Nanobody variants against a peptidyl-prolyl cis-trans isomerase

The target was a peptidyl-prolyl cis-trans isomerase from Methanomicrobiales.

Target sequence: MSIQEGDFIRLNFTGYANGILFDTTEEQKAREAGVFEEGRDYTPKVVCAGKRQIILGLDEAIIGKEVGFEETLEVPPEKGFGEHEQELLRSYEKKVFKTKPERGMRVTIPDTGTGTVVNVIGNRVIVDFNHPLAGQTLTYTYRIEGIVESATEKIAGLIKLFSGYDMEVSLEDKTALIKLPPGIYYASRTWLNMKPYITNSIFDEIEGIEEIRYIERYKNSKNESED

Starting nanobody, numbered sequentially along the chain: EVQLVESGGGLVQPGGSLRLSCAASGFTFGYSYDSWVRQAPGKGLEWIGRIDNGGSTAYNPSLKSLVTISRDNSKNTLYLQMNSLRAEDTATYYCAKEVFGTGDLSPGNYTIYWGQGTTVTVSS

Co-folded model of the target and the binder:
């Protein structure tokens, strides 16, 4: 069965920039490269093909392929993290910065974003707002592990993809019930920022969902049994 | 959930050495910058340096000869080695982690996460 735009798939991939592994869904690859991180999730990603949920080079490559297909490809900057753009180098006066700016320092400028200080000359600070891997050709190996057909697995996959959380999902008729860890709204800025996108993605990409209920359950541990 | 926890602070004599640790958990794998920053009593934040996944570093030039930043990826732990400590190095030391885009386009790549800090006092 050929992967089409809108299909949900399980995808394994490993990416390199300048010979250095920077991205992998596979624990074995991370261990072999000496970059394994304890506590990091090494599982295939669930993605909706053709929806720009992965870098363009991968998203285009998987269309028309079959489950079990695997290849290594070169991803040019325009299909990866972009070309290095001169217009994303911007100049600021030192007084804009709360912390003394130094070359190599990552800084956040309100309403602009995060960049790297590339030069400090007198009272002027030049900040590069390009992605750190902008301008680089990437090498990716990927394998299509399967198709996801279950609505609850698709929903859980989008939540995992955009928030990093494994959440229990169930369906009652056309309502998705998503169980949240207690206190997530205070513990996770990522969740707070991404919930609107996740909600919209579920409605847009998964048929038959008319309502989403995010459930936060608090249980009195002193008086409650063994759930 | 993303967590950064610094440790290894304490009292140390002038001229001594100390290694600080920052244990990370809950982060999505990807390209990242890990940083150390400090704040002396009554002063603003001072950037110490950063390291990426591949071990490439950048340092505050005024501190470069005194510090070394490293990572142990097997423990998901960032380190700051400090040597020849002076009274002016007394500060609360913070780690920070910034994760960039990956093969998936996770939205956390613009957010800098901070630890709670560990205090170093350099005093005889």
């Amino acid at each position: 069965m050929s992967i089409q735009e809108g299909d949900f798939i399980r995808l394994n991939f490993t990416g390199y920039a300048n010979g250095i592994l920077f991205d992998t869904t596979e624990e074995q690859k991370a261990r072999e490269a000496g970059v394994f991180e304890e506590g990091r999730d090494y599982t295939p990603k669930v993605v909706c093909a053709g929806k720009r949920q992965i870098i363009l080079g991968l998203d285009e490559a998987i269309i028309g392929k079959e489950v079990g297909f695997e290849e290594t490809l070169e991803v040019p900057p325009e299909k990866g993290f972009g070309e290095h753009e001169q217009e994303l180098l911007r100049s600021y006066e030192k007084k804009v910065f709360k912390t003394k700016p130094e070359r190599g320092m990552r800084v956040t400028i309100p309403d602009t974003g995060t960049g790297t200080v590339v030069n400090v000359i007198g009272n002027r600070v030049i900040v590069d707002f390009n992605h750190p891997l902008a301008g680089q050709t990437l090498t990716y190996t990927y394998r299509i592990e399967g198709i996801v057909e279950s609505a609850t697995e698709k929903i859980a996959g989008l939540i995992k993809l955009f928030s990093g959380y494994d959440m229990e999902v169930s369906l009652e008729d056309k309502t998705a019930l998503i169980k949240l860890p207690p206190g997530i709204y205070y513990a996770s800025r990522t969740w707070l920022n991404m919930k609107p996108y996740i909600t919209n993605s579920i409605f847009d990409e998964i048929e038959g969902i008319e309502e989403i209920r995010y459930i936060e359950r608090y249980k009195n541990s002193k008086n409650e049994s063994e759930d | 959930e993303v967590q950064l926890v610094e440790s290894g602070g304490g009292l140390v004599q002038p001229g001594g050495s100390l290694r600080l640790s920052c244990a990370a958990s809950g982060f999505t794998f990807g390209y990242s910058y890990d940083s150390w920053v400090r704040q002396a009593p009554g002063k603003g934040l001072e950037w110490i340096g950063r390291i990426d996944n591949g071990g490439s570093t950048a340092y505050n030039p005024s501190l470069k000869s005194l510090v070394t930043i490293s990572r142990d990826n097997s423990k998901n732990t960032l380190y700051l080695q400090m040597n020849s400590l002076r009274a002016e190095d007394t500060a609360t030391y913070y780690c920070a982690k910034e994760v960039f885009g990956t093969g998936d386009l996770s939205p956390g790549n613009y957010t800098i996460y901070w630890g709670q800090g560990t205090t170093v006092t350099v005093s005889s």

All structures and outcomes described here were predicted by computation, and none was measured.

The first candidate carried Y33I in CDR1, where the tyrosine rested against the target's R106 and P132. It ranked far better than the starting nanobody and became the reference, the design on which later candidates were built and judged. Isoleucine kept both contacts, suggesting that a compact aliphatic side chain fitted this spot more comfortably than an aromatic ring.

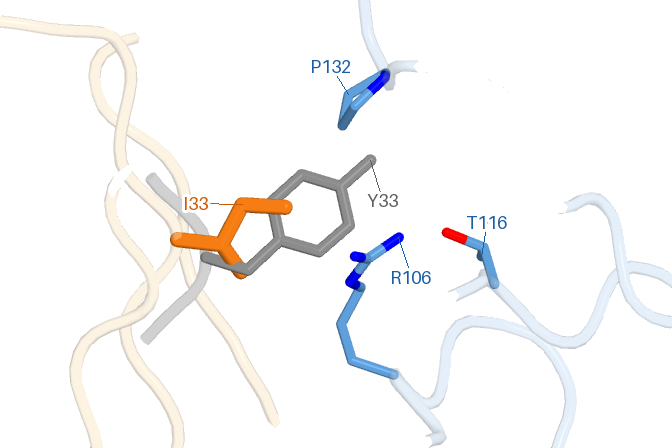
Y33I beside target R106, T116 and P132, with the old side chain gray, the new one orange and target residues blue. In every panel, a dashed line is a polar contact in that particular model; the discussion ignores those that don't recur across predictions.

Next, Y110S replaced a CDR3 tyrosine that lay against target T114. The mutation was predicted to weaken binding and was set aside. Serine scarcely reached T114, so the loss of the ring's packing probably accounted for the decline.

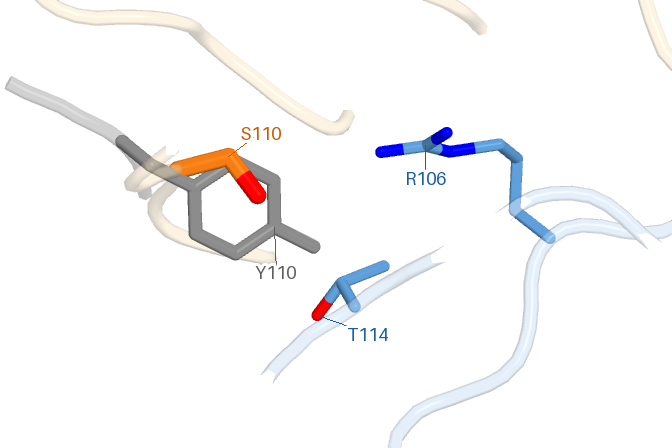
Y110S with target R106 and T114.

F29Q/Y110H changed the same tyrosine along with a CDR1 phenylalanine that contacted target D23 and K45. This candidate ranked far worse than the reference, and no reliable binding arrangement emerged. Making two aromatic contact residues more polar may have cost too much packing, although their separate effects were unknown.

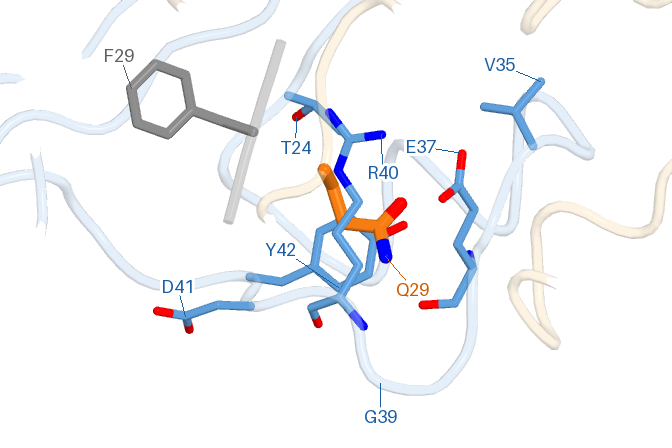
F29Q overlaid on the earlier design's pose, near target V35, E37, R40 and Y42.

Y110S/T111E again removed the tyrosine lying on target T114 and also replaced the adjacent CDR3 threonine, which only grazed target T190. The pair was predicted to boost binding and joined Y33I in the reference. S110 now hydrogen-bonded to target T114, while E111 formed a salt bridge with R189 and a hydrogen bond with N193 on a target helix. Since Y110S alone had been unfavorable, the gain pointed to the glutamate, whose length and negative charge presumably suited these polar partners.

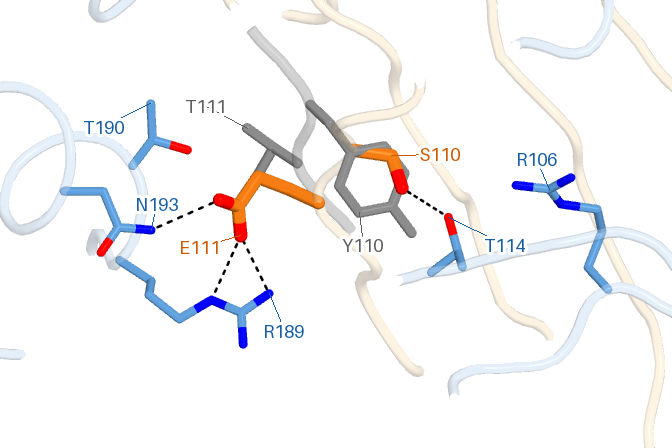
Y110S/T111E among target R106, T114, R189, T190 and N193.

One position further along CDR3, I112D altered a residue whose backbone hydrogen-bonded to target R189. Predicted binding was greatly diminished. Despite its complementary charge, aspartate hardly engaged the arginine. The nanobody also lost the contact of F27 with target G164 and the hydrogen bond of E98 to target T114, suggesting that isoleucine had helped position the wider interface.

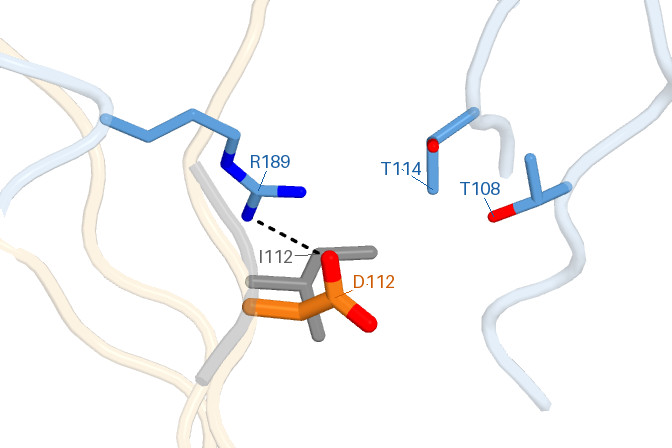
I112D with target T108, T114 and R189.

T28E/G108N changed a CDR1 threonine hydrogen-bonded to target E37 and a CDR3 glycine at the fringe of target T114 and H131. The candidate ranked far worse and could not be placed on the target with confidence. Glutamate may have repelled E37, or asparagine may have strained a loop shape that needed glycine, but the pairing left the cause open.

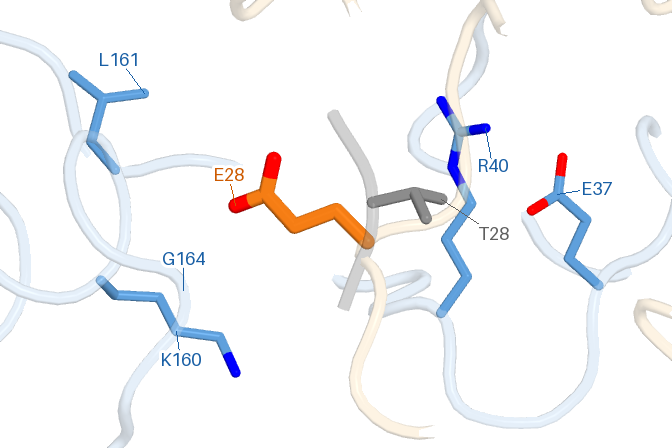
T28E superimposed on the earlier design's pose, near target E37, R40, K160 and G164.

D104G removed a CDR3 aspartate that met target R52 through a salt bridge, packing and a hydrogen bond between backbones. Predicted binding was essentially unchanged, and the reference was retained. Glycine only brushed target R52, Q53 and I54, and the nanobody's F27 lost contact with target G164. The contacts did not explain why these losses cost so little.

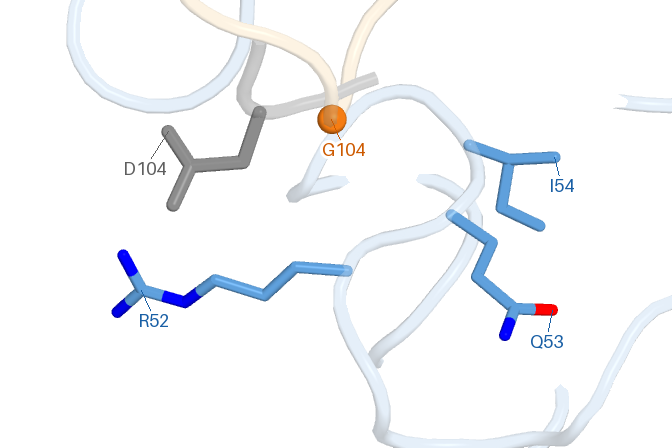
D104G beside target R52, Q53 and I54.

In CDR1, G30Q added a side chain where the glycine backbone hydrogen-bonded to target R40. This candidate was predicted to bind far worse. No dependable pose was found, perhaps because the close backbone approach left no room for glutamine or required a conformation favored by glycine.

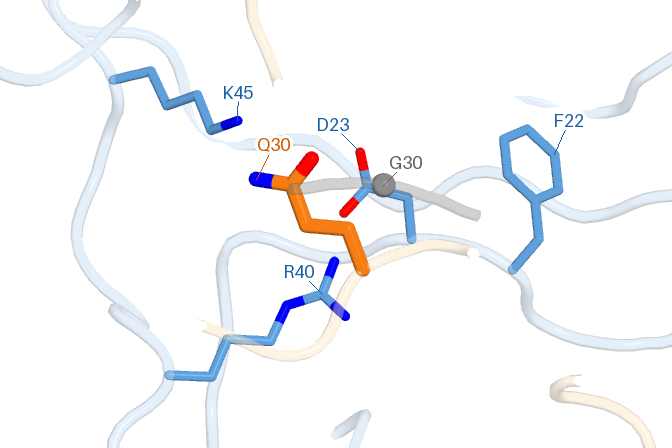
G30Q laid onto the earlier design's pose, with target F22, D23, R40 and K45.

I112T returned to the CDR3 isoleucine whose backbone bonded to target R189. It ranked far worse, leaving the structure of the complex uncertain. Threonine is branched like isoleucine but smaller and polar, so this result and I112D together suggested a need for hydrophobic bulk.

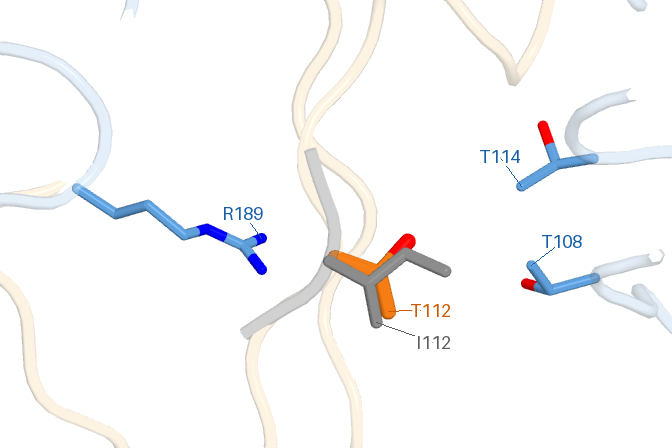
I112T overlaid on the earlier design's pose, with target T108, T114 and R189.

Y31N replaced the CDR1 tyrosine that sat against P132 and L133 in a target loop. The mutation was predicted to weaken binding sharply, and the nanobody had no well-defined placement. Proline and leucine offer a nonpolar surface that a short, polar amide would probably cover poorly.

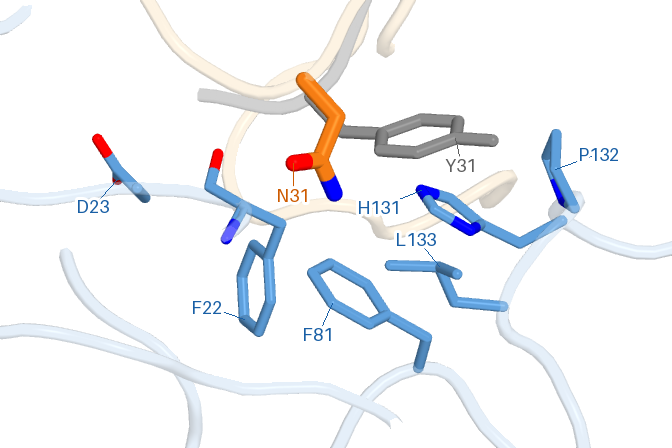
Y31N set onto the earlier design's pose, near target F22, F81, P132 and L133.

F29D changed another CDR1 aromatic residue, which in the current reference leaned on target G164. The candidate ranked far worse and yielded no trustworthy pose. A ring can lie flat against glycine, whereas aspartate resists burial. Both candidates with a polar residue here had fared badly, consistent with a hydrophobic role.

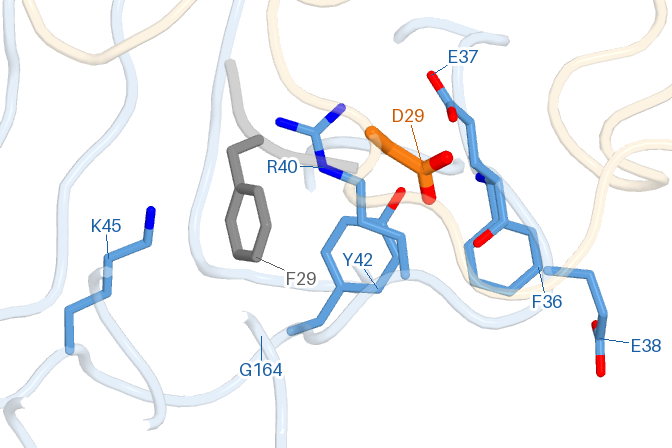
F29D superimposed on the earlier design's pose, near target E37, R40, K45 and G164.

F27W/I33W enlarged two CDR1 residues, the phenylalanine touching target D41 and G164 and the isoleucine touching target R106. The pair was predicted to diminish binding greatly, and its contacts could not be assigned reliably. Crowding was a plausible cause, in keeping with the preference for isoleucine over tyrosine at position 33, but neither tryptophan was tried alone.

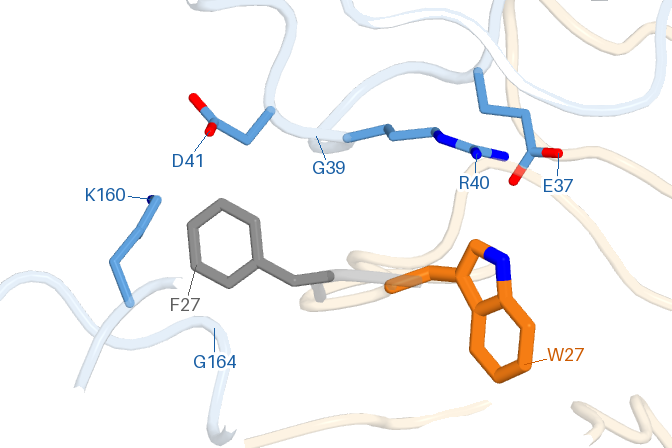
F27W laid onto the earlier design's pose, near target R40, D41, K160 and G164.

In CDR2, G54Y/A58H replaced small residues that skimmed target I20 and G104, respectively. This candidate ranked worse. Y54 settled against target I20 and F22, H58 remained marginal to target G104, and the nanobody's framework residue N73 stopped packing against target G34. The added hydrophobic contact apparently failed to offset other costs, which could have come from either mutation.

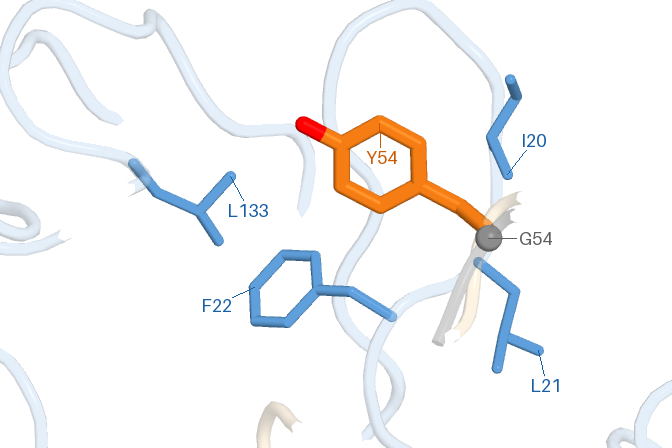
G54Y with target I20, L21, F22 and L133.

G103S/D104G changed a CDR3 glycine that lightly touched the target loop from R52 to I55, together with the aspartate paired with target R52. It ranked about level with the reference and was not carried forward. Both new residues made only glancing contact with that loop. The nanobody's T102 gained packing and a hydrogen bond with target D23, while E111 lost its bonds to target R189 and N193, and Y113 lost its bond to target T190. These gains and losses may have balanced.

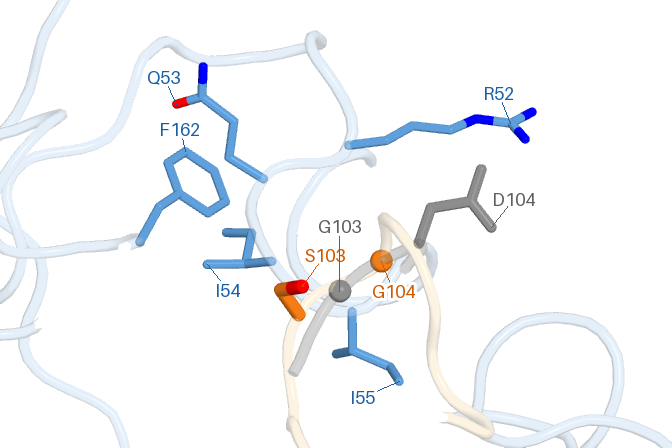
G103S/D104G among target R52, Q53, I54, I55 and F162.

T28S/D104G combined removal of the aspartate paired with target R52 and trimming of the threonine bonded to target E37. Predicted binding was about the same, so the reference stood. S28 had no persistent target contact, the new glycine only grazed target R52 to I54, and framework N73 lost its hydrogen bond and packing with target G34. These interactions seemed less important than their appearance suggested.

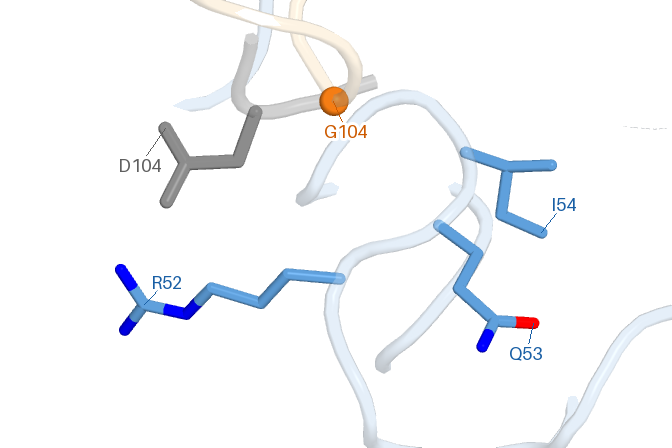
D104G in the T28S/D104G candidate, with target R52, Q53 and I54.

Y31L/S32H altered the CDR1 tyrosine on target P132 and L133 and its neighboring serine, which had no lasting target contact. The candidate was predicted to bind far worse, with no convincing docked arrangement. Taken with Y31N, this hinted that position 31 needed a broad ring, although histidine at position 32 could also have disturbed the loop.

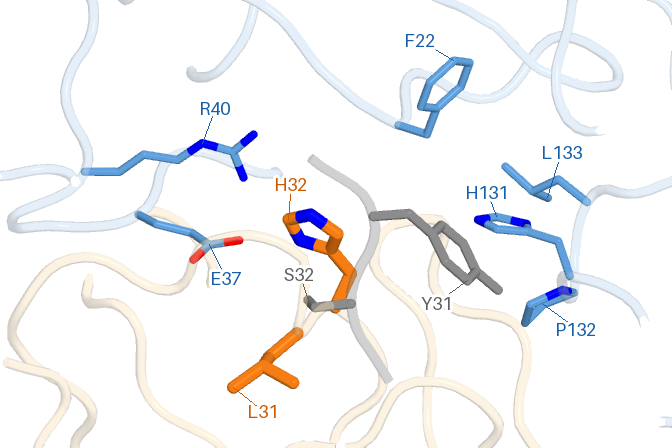
Y31L/S32H overlaid on the earlier design's pose, near target F22, R40, P132 and L133.

E98D shortened a CDR3 glutamate that formed a salt bridge with target R106 and a hydrogen bond with target T114. It ranked far worse, and its position on the target was unresolved. Because the charge was preserved, the likely problem was reach: a carboxylate on a shorter chain may have been unable to serve both partners.

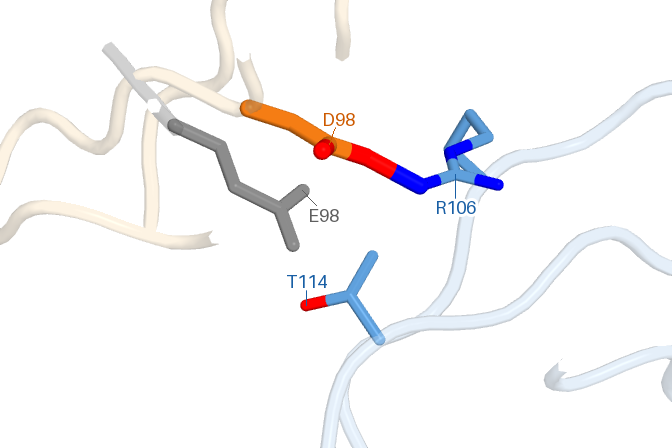
E98D with target R106 and T114.

The best design overall was the reference carrying Y33I/Y110S/T111E. It ranked far better than the starting nanobody, and its interface was predicted with moderate confidence.

Final sequence: EVQLVESGGGLVQPGGSLRLSCAASGFTFGYSIDSWVRQAPGKGLEWIGRIDNGGSTAYNPSLKSLVTISRDNSKNTLYLQMNSLRAEDTATYYCAKEVFGTGDLSPGNSEIYWGQGTTVTVSS

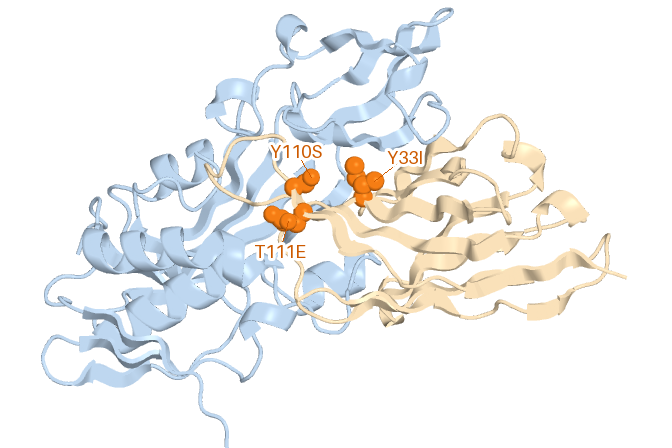
The final complex, with the target pale blue, the nanobody pale orange and the side chains changed by Y33I/Y110S/T111E as orange spheres.

Against this target, the predictions favored a CDR1 with compact isoleucine at position 33 against target R106, tyrosine at 31 over target P132 and L133, phenylalanine at 29 near target G164, and glycine at 30. In CDR3 they favored glutamate at 98 reaching target R106 and T114, hydrophobic isoleucine at 112, and, alongside serine at 110, glutamate at 111 facing target R189 and N193. Framework contacts, including W47 on target E102, G104 and M105 and R71 with target E37, also formed part of the modelled interface but were never varied.

The predictions tolerated glycine at nanobody position 104, alone or with serine at 28 or 103. They argued against polar replacements at 29 and 112, loss of the ring at 31, a large side chain at 30, aromatic bulk at 33 and a shorter acid at 98.